Interviewer: The target is a cupin domain from Bordetella trematum, and the starting design is a 91-residue helical minibinder.

Target: MPSTARAVYAAVNHFFLLADDGRVRALGARRAGFEGWVTGLKEAPDSAAVHGDVWERHTGGDELLTLLQGEIVLHWMDEAGAAGRQCLRAGESVIVPRGRWHRLEVTCPSQLFFATPSQGSELRRVEP

Starting design: MKLTKEEAERYLELVKERIKRRVERGKAEEEDAEELAELFEKAFKVFSTPSSSPDEVLKALSDIRNLPQFSQVVPAEVRKAIANAATEALR

Co-folded model of the target and the binder:
Amino acid sequence: MPSTARAVYAAVNHFFLLADDGRVRALGARRAGFEGWVTGLKEAPDSAAVHGDVWERHTGGDELLTLLQGEIVLHWMDEAGAAGRQCLRAGESVIVPRGRWHRLEVTCPSQLFFATPSQGSELRRVEP
Amino acid sequence: MKLTKEEAERYLELVKERIKRRVERGKAEEEDAEELAELFEKAFKVFSTPSSSPDEVLKALSDIRNLPQFSQVVPAEVRKAIANAATEALR
Repeated sequence: MPSTARAVYAAVNHFFLLADDGRVRALGARRAGFEGWVTGLKEAPDSAAVHGDVWERHTGGDELLTLLQGEIVLHWMDEAGAAGRQCLRAGESVIVPRGRWHRLEVTCPSQLFFATPSQGSELRRVEP
Repeated sequence: MKLTKEEAERYLELVKERIKRRVERGKAEEEDAEELAELFEKAFKVFSTPSSSPDEVLKALSDIRNLPQFSQVVPAEVRKAIANAATEALR
């Protein structure tokens, strides 16, 4: 890790921690567990770039997803067997509730802005 | 696992070349590039080790996909191969 902080960050090189004490930290390749929210820009040229092949859920809280460019379909399901999908286009946002299984299908190369609590995630396979 | 050691070595080389190119273009620091390459080495070792558990494969996949640089350093062919390997490991 460099010994000096940068004044201007390339969004494609860093996610950011919005810490509970109001500080913002750039996160490098090595990440430590912190209290707060992780946010950043995610390039999603295809579904393989964004967990399109596995279900994910966030047990620490909700996730905000905002599509800056492109087109995605957010697929979700609950433990009772209900399932759905939400198409998201540039300029639109969706809130993924805590604990909801979701996966992203990228239908056009996309850029996403996300924010979610820094707590861990669970992954689950997509059934054949 | 679906990745052979030969495939994993080849794909890792492609990723390392893209990482190195980013340093050459002034888009990344050398030290950060070395850390990034180490993370991909770990992941490809998991994907190509027959005894890796489904949980180990999921963690390795998550560790590299949660990198902001993932889409820039991993070619489309390699992203697809990783996804296919993960799907097979989770059966």

Where do they meet?

Designer: The target's site spans V12 to F15, G28 to R31, K42 to V54 and S121 to R125. The binder meets it with its helices and the loop after helix 3. All structures and binding outcomes here are computed predictions, not measurements.

Interviewer: The starting design is our first working design. How does R22F/R65S/N66H/S71M stack up against it?

Designer: Far behind in predicted binding. Binder S65 keeps a backbone hydrogen bond to target K42 but loses arginine's salt bridge to D53. F22 and M71 trade hydrogen bonds to target N13 and E43 for packing alone. H66 bonds to target E56, apparently too little compensation.

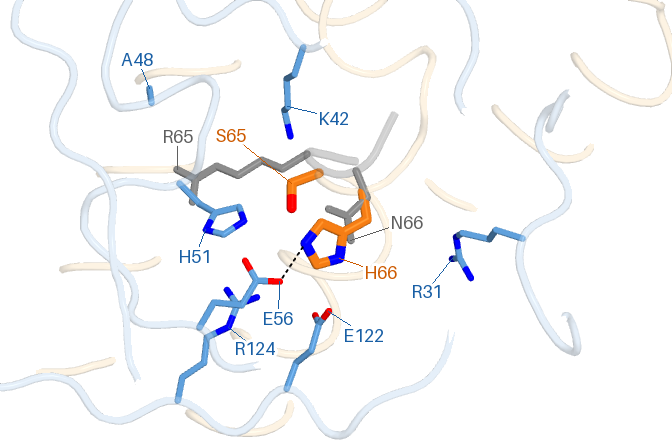
R65S and N66H near target K42, H51 and E56, with old side chains gray, new ones orange and target residues blue. Only one of the repeated predictions is pictured each time, with dashes for its possible hydrogen bonds; the text counts only contacts that most of the models share.

Interviewer: Is E56D/R65Y/P68Y/R79I predicted to bind less well than the working design?

Designer: Yes, far less well in the prediction, with no reliable pose. The binder gives up the arginines that pair with target D53 and D46, and the proline lying against target N13, H14 and F15. Any of these could matter.

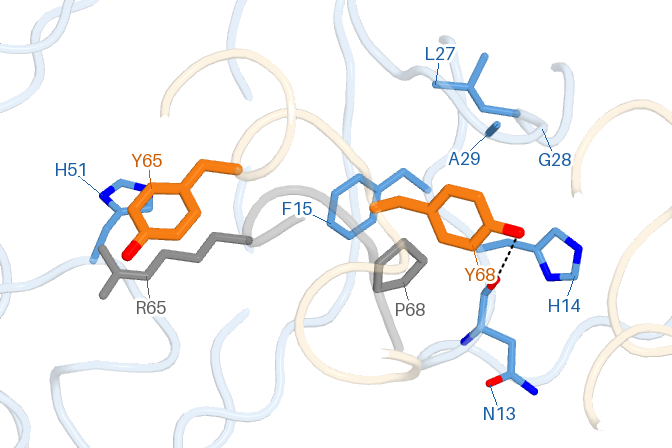
P68Y and R65Y near target N13, H14, F15 and H51.

Interviewer: Is weaker binding predicted for E35K/N66A/P68M/F70M?

Designer: Yes, far weaker binding is predicted, and the mutant's placement is uncertain. K35 puts a positive charge beside target R30, while flexible methionines replace the binder's loop proline and the ring against target A49. Their effects can't be separated.

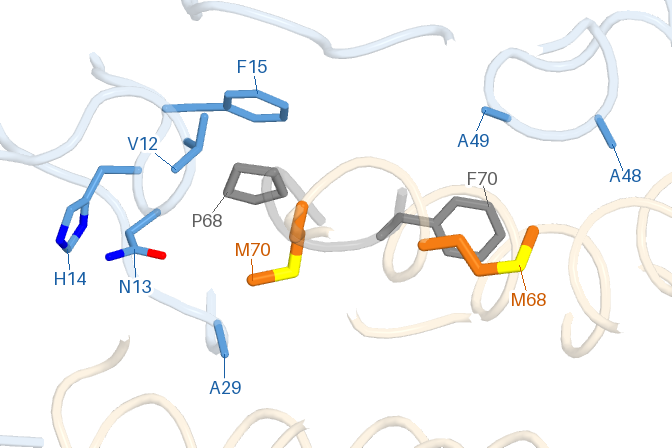
F70M and P68M overlaid on the earlier pose, near target N13, F15 and A49.

Interviewer: Would ordering R22Q/Q69N/Q72H be expected to give me a better binder?

Designer: No, a far worse one is predicted. The shorter binder residues Q22 and N69 both lose hydrogen bonds to target N13, suggesting that reach matters. H72 adds packing on target E43, but binder R65 swaps its salt bridge from target D53 to E56.

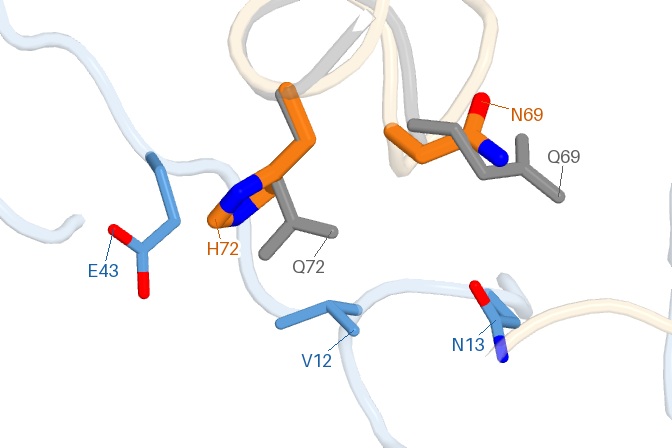
Q69N and Q72H beside target V12, N13 and E43.

Interviewer: What does F70Q do to predicted binding strength?

Designer: Predicted strength drops sharply, and no convincing complex forms. Binder F70 rests against target A49, and a flexible, polar glutamine probably cannot replace a flat ring on that small nonpolar surface.

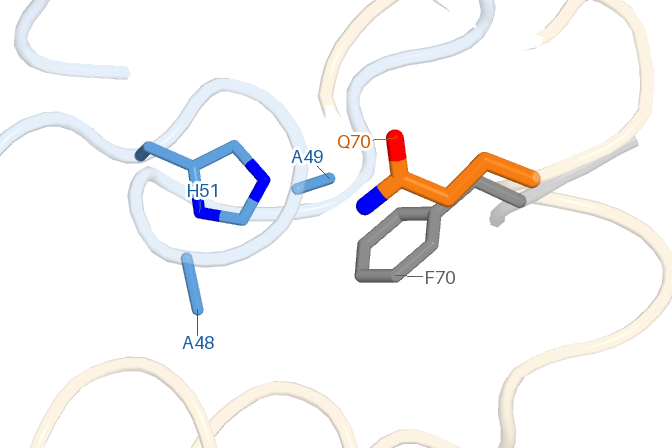
F70Q near target A48, A49 and H51.

Interviewer: Is E29D/L39A/L58F a favourable change?

Designer: It is predicted to be neutral, so the working design stays. Binder F58 keeps target L123 and adds V54. A39 largely lets go of target A29, but binder L36 takes over there, so gains and losses may balance. Binder position 29 has no lasting contact either way.

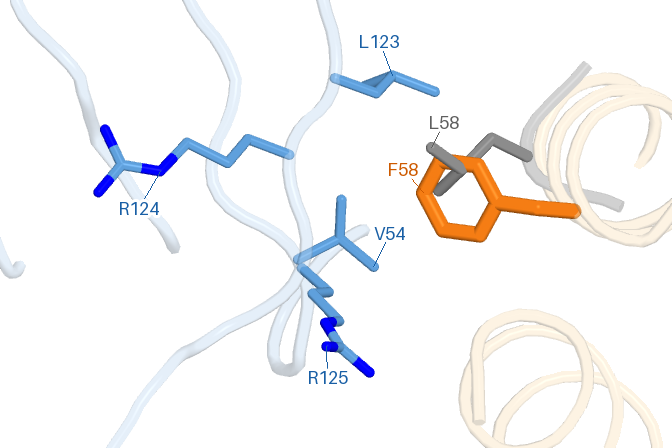
L58F beside target V54 and L123.

Interviewer: How does E35D/R65L/R79K/K80N compare with the working design?

Designer: It is predicted far behind, without a dependable pose. Leucine at binder 65 cannot pair with target D53. Lysine at 79 keeps its charge but may not match arginine's reach toward target D46. Neither substitution is isolated here.

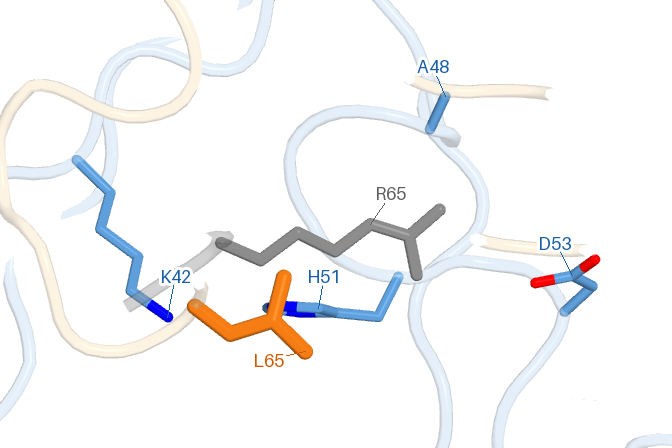
R65L near target K42, A48, H51 and D53.

Interviewer: Would the S62L mutant be expected to bind less well?

Designer: Yes, it is predicted to bind less well. Binder S62 only grazes the target, whereas leucine packs against its S121 and L123. However, binder R65 loses its hydrogen bond to the backbone of target A48, so the added packing may disturb a neighbour.

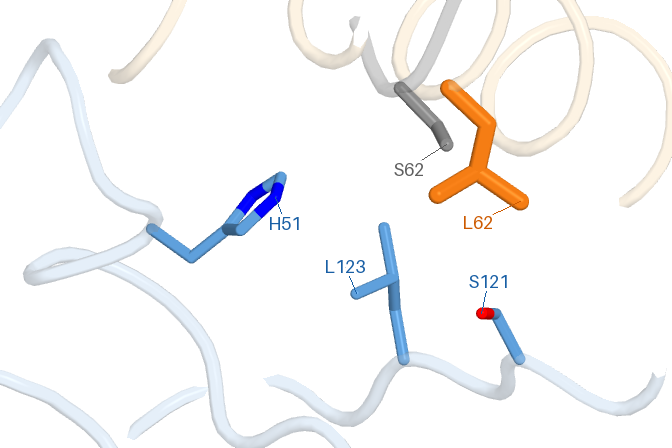
S62L beside target H51, S121 and L123.

Interviewer: Is P68W expected to weaken binding?

Designer: Yes, much weaker binding is predicted. Tryptophan keeps the contacts with target N13 to F15 and adds a hydrogen bond to G28's backbone. Yet binder K27 and R65 lose bonds to target N13 and A48. Proline's compact, rigid ring probably seats the loop better.

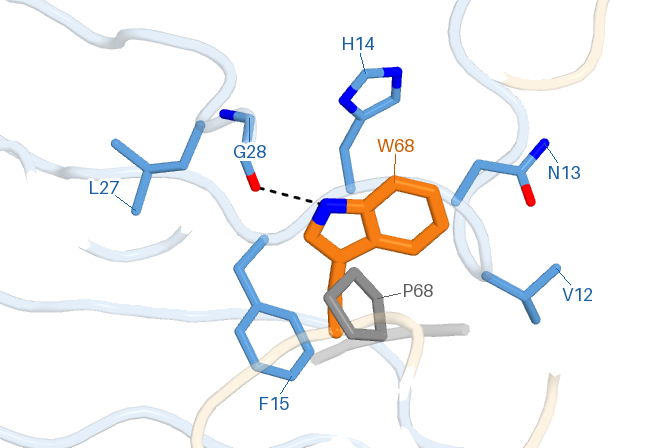
P68W near target N13, H14, F15 and G28.

Interviewer: Going by the predictions, would I get a better binder by ordering S62W/N66V/A76H?

Designer: No, the prediction is a worse one. Binder W62 spreads over target H51, E56, S121 and L123, H76 bonds to target D46, and V66 stays marginal. Binder L90 loses its backbone bond to target R125, so the extra bulk may shift the fit.

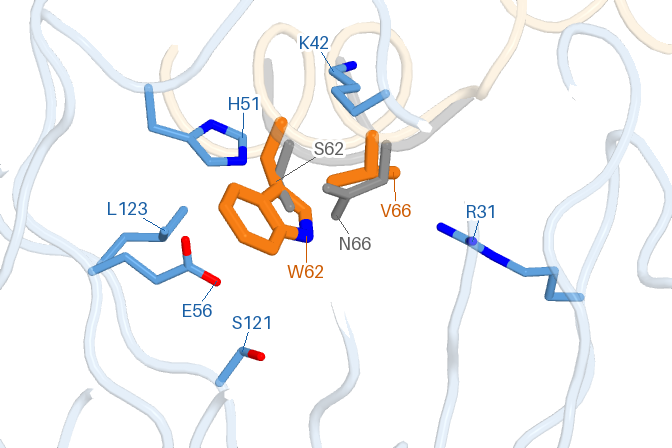
S62W and N66V near target H51, E56, S121 and L123.

Interviewer: What is the impact of L39K/S71N/Q72N/R79L?

Designer: Modelled binding strength falls steeply, leaving no trustworthy pose. Binder L79 cannot form a salt bridge with target D46, and K39 brings charge to a nonpolar contact with target A29. The asparagines also alter the loop facing target V12 and E43.

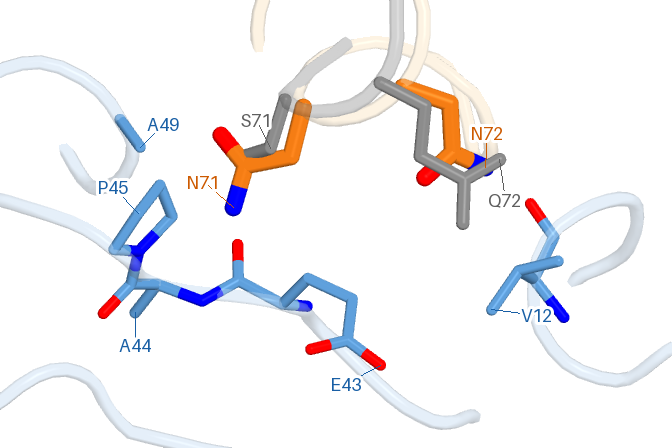
S71N and Q72N overlaid on the earlier pose, near target V12, E43 and P45.

Interviewer: Could you say whether E29Q/L61P/F70Y/R79K is favourable?

Designer: It is strongly unfavourable in the prediction, with no settled binding position. Proline may break the binder's helix 3, and K79 changes the partner of target D46. This mutant can't tell us what Y70 does alone against target A49.

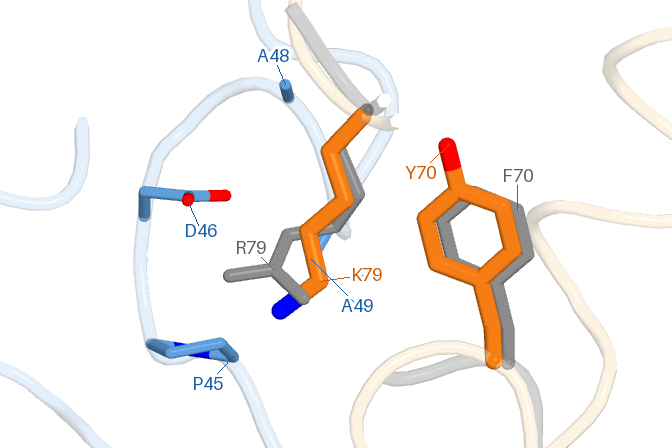
R79K and F70Y overlaid on the earlier pose, near target D46 and A49.

Interviewer: Where does K27Q/E35Q/R79M stand against the working design?

Designer: Far behind as computed, and its docking is uncertain. The binder loses charges facing target R30 and D46. Position 27 bonds to target N13 through its backbone, so those lost charges seem likelier causes.

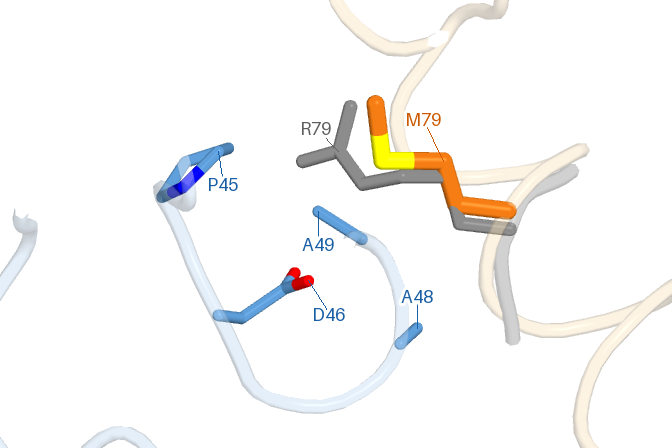
R79M near target D46, A48 and A49.

Interviewer: Would F70Y alone be expected to bind less well?

Designer: No, it is predicted to bind better, and it becomes the working design. Tyrosine keeps the ring against target A49, and binder L67 gains a backbone bond to target K42, though R65's bond to target A48 goes. The hydroxyl has no evident partner, so the cause is unclear. The earlier Y70 mutant presumably suffered from its other substitutions.

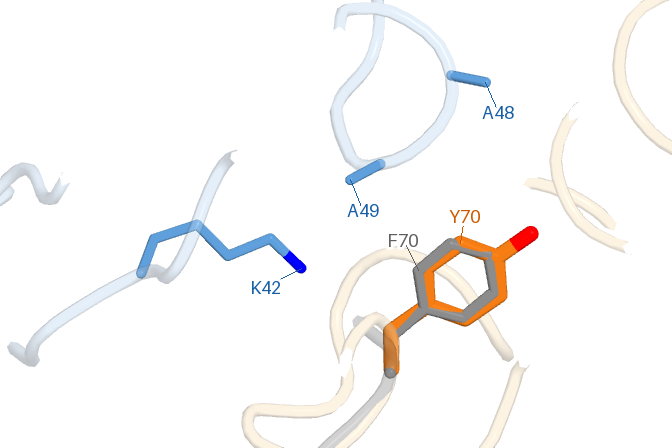
F70Y near target K42, A48 and A49.

Interviewer: Is weaker binding predicted on adding K27A/Q72R/V78I?

Designer: No, better binding is predicted, and all three substitutions join the working design. Binder R72 still packs on target V12 and adds a salt bridge to E43, a plausible but unisolated source of the gain. A27 keeps the backbone bond to target N13, and I78 makes no lasting contact. Binder Q69 loses its bond to target N13.

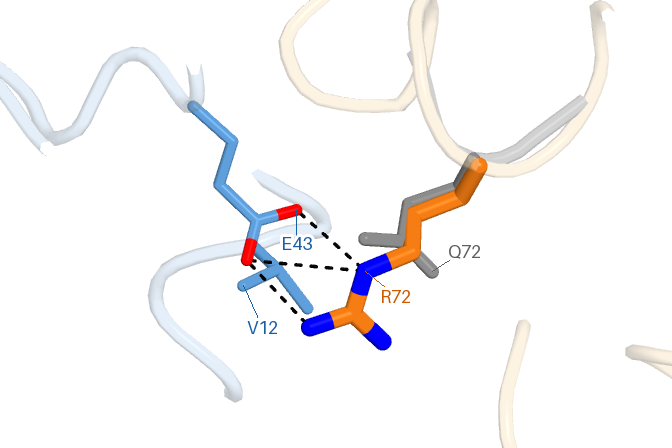
Q72R beside target V12 and E43.

Interviewer: Would ordering Q69D improve on that?

Designer: No, a far worse binder is predicted. Binder Q69 still packs against target N13, whereas aspartate leaves it and only brushes V12. As with the earlier asparagine, the side chain is probably too short, and its charge may add a penalty.

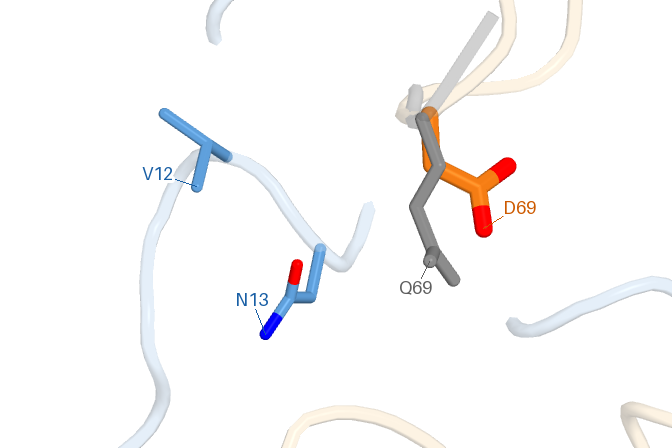
Q69D near target V12 and N13.

Interviewer: How does R21K/D63E/I64V affect modelled binding strength?

Designer: Predicted strength decreases. None of these binder positions holds a steady target contact before or after, and hydrogen bonds to target A48, H51 and N13 even return elsewhere. The contacts don't explain this result.

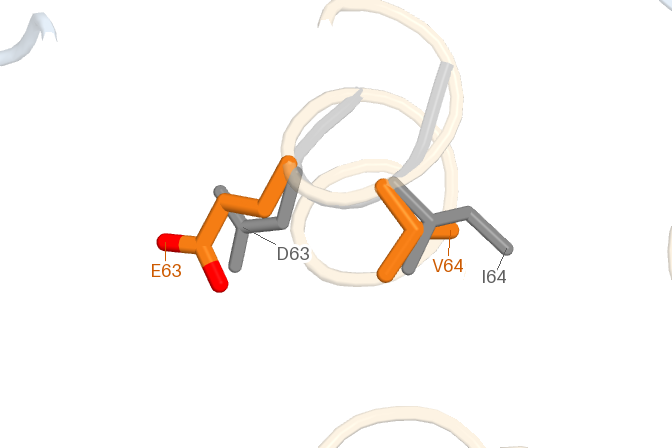
D63E and I64V, with no target residue close enough to draw.

Interviewer: Is D32Q/L58T/L67F/R79Q favourable for predicted binding?

Designer: No, it is predicted to be strongly unfavourable, with no credible pose. The substitutions disturb binder D32's bond to target H14, L58's packing on target L123 and R124, L67's packing on target A29, and R79's salt bridge to target D46. The blame can't be divided.

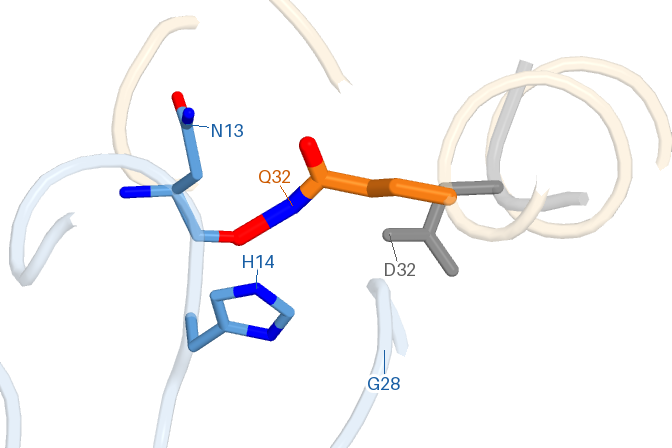
D32Q near target N13, H14 and G28.

Interviewer: How does K2A/A28I/S62K/D63E stack up against the working design?

Designer: Ahead in predicted binding, so all four are kept. Binder K62 packs on target S121 and L123 and hydrogen-bonds to S121's backbone, a bond that leucine and tryptophan there do not make. Binder Q69 regains its bond to target N13 as A27 loses its own. The other substituted residues make no steady contact, so K62 is the likeliest contributor, though it isn't isolated.

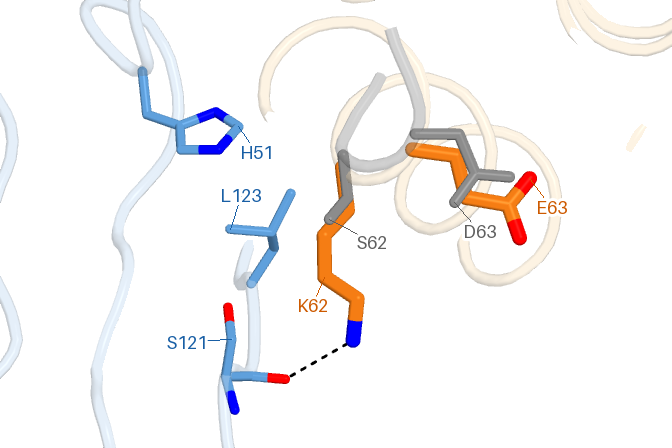
S62K and D63E near target H51, S121 and L123.

Interviewer: Which design is best overall?

Designer: That one, carrying K2A/K27A/A28I/S62K/D63E/F70Y/Q72R/V78I. It is predicted to bind far better than the start, with a confidently modelled interface.

Final design: MALTKEEAERYLELVKERIKRRVERGAIEEEDAEELAELFEKAFKVFSTPSSSPDEVLKALKEIRNLPQYSRVVPAEIRKAIANAATEALR

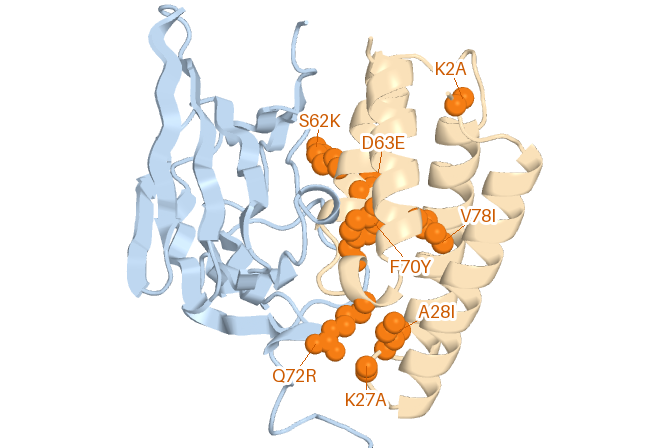
The final complex, target pale blue and binder pale orange, with side chains that differ from the start as orange spheres.

Interviewer: What does this target want from a binder?

Designer: The predictions favor arginines facing its acidic residues: binder R65 at target D53, R79 at D46 and R72 at E43. Every mutant replacing R65 or R79 fares far worse, though always alongside other substitutions.

In the binder's loop, they favor compact P68 against target N13 to F15, Q69 reaching target N13, and an aromatic ring at 70, preferably tyrosine, on target A49. Binder R22 also bonds to target N13. Near target L123, they favor leucine or phenylalanine at binder 58 and, tentatively, lysine at 62, with its nonpolar stem and hydrogen-bonding tip.

They disfavor tryptophan at binder 68, shorter side chains at 69, glutamine at 70 and purely hydrophobic bulk at 62. Extra contacts alone don't reliably improve predicted binding, especially when existing hydrogen bonds are lost.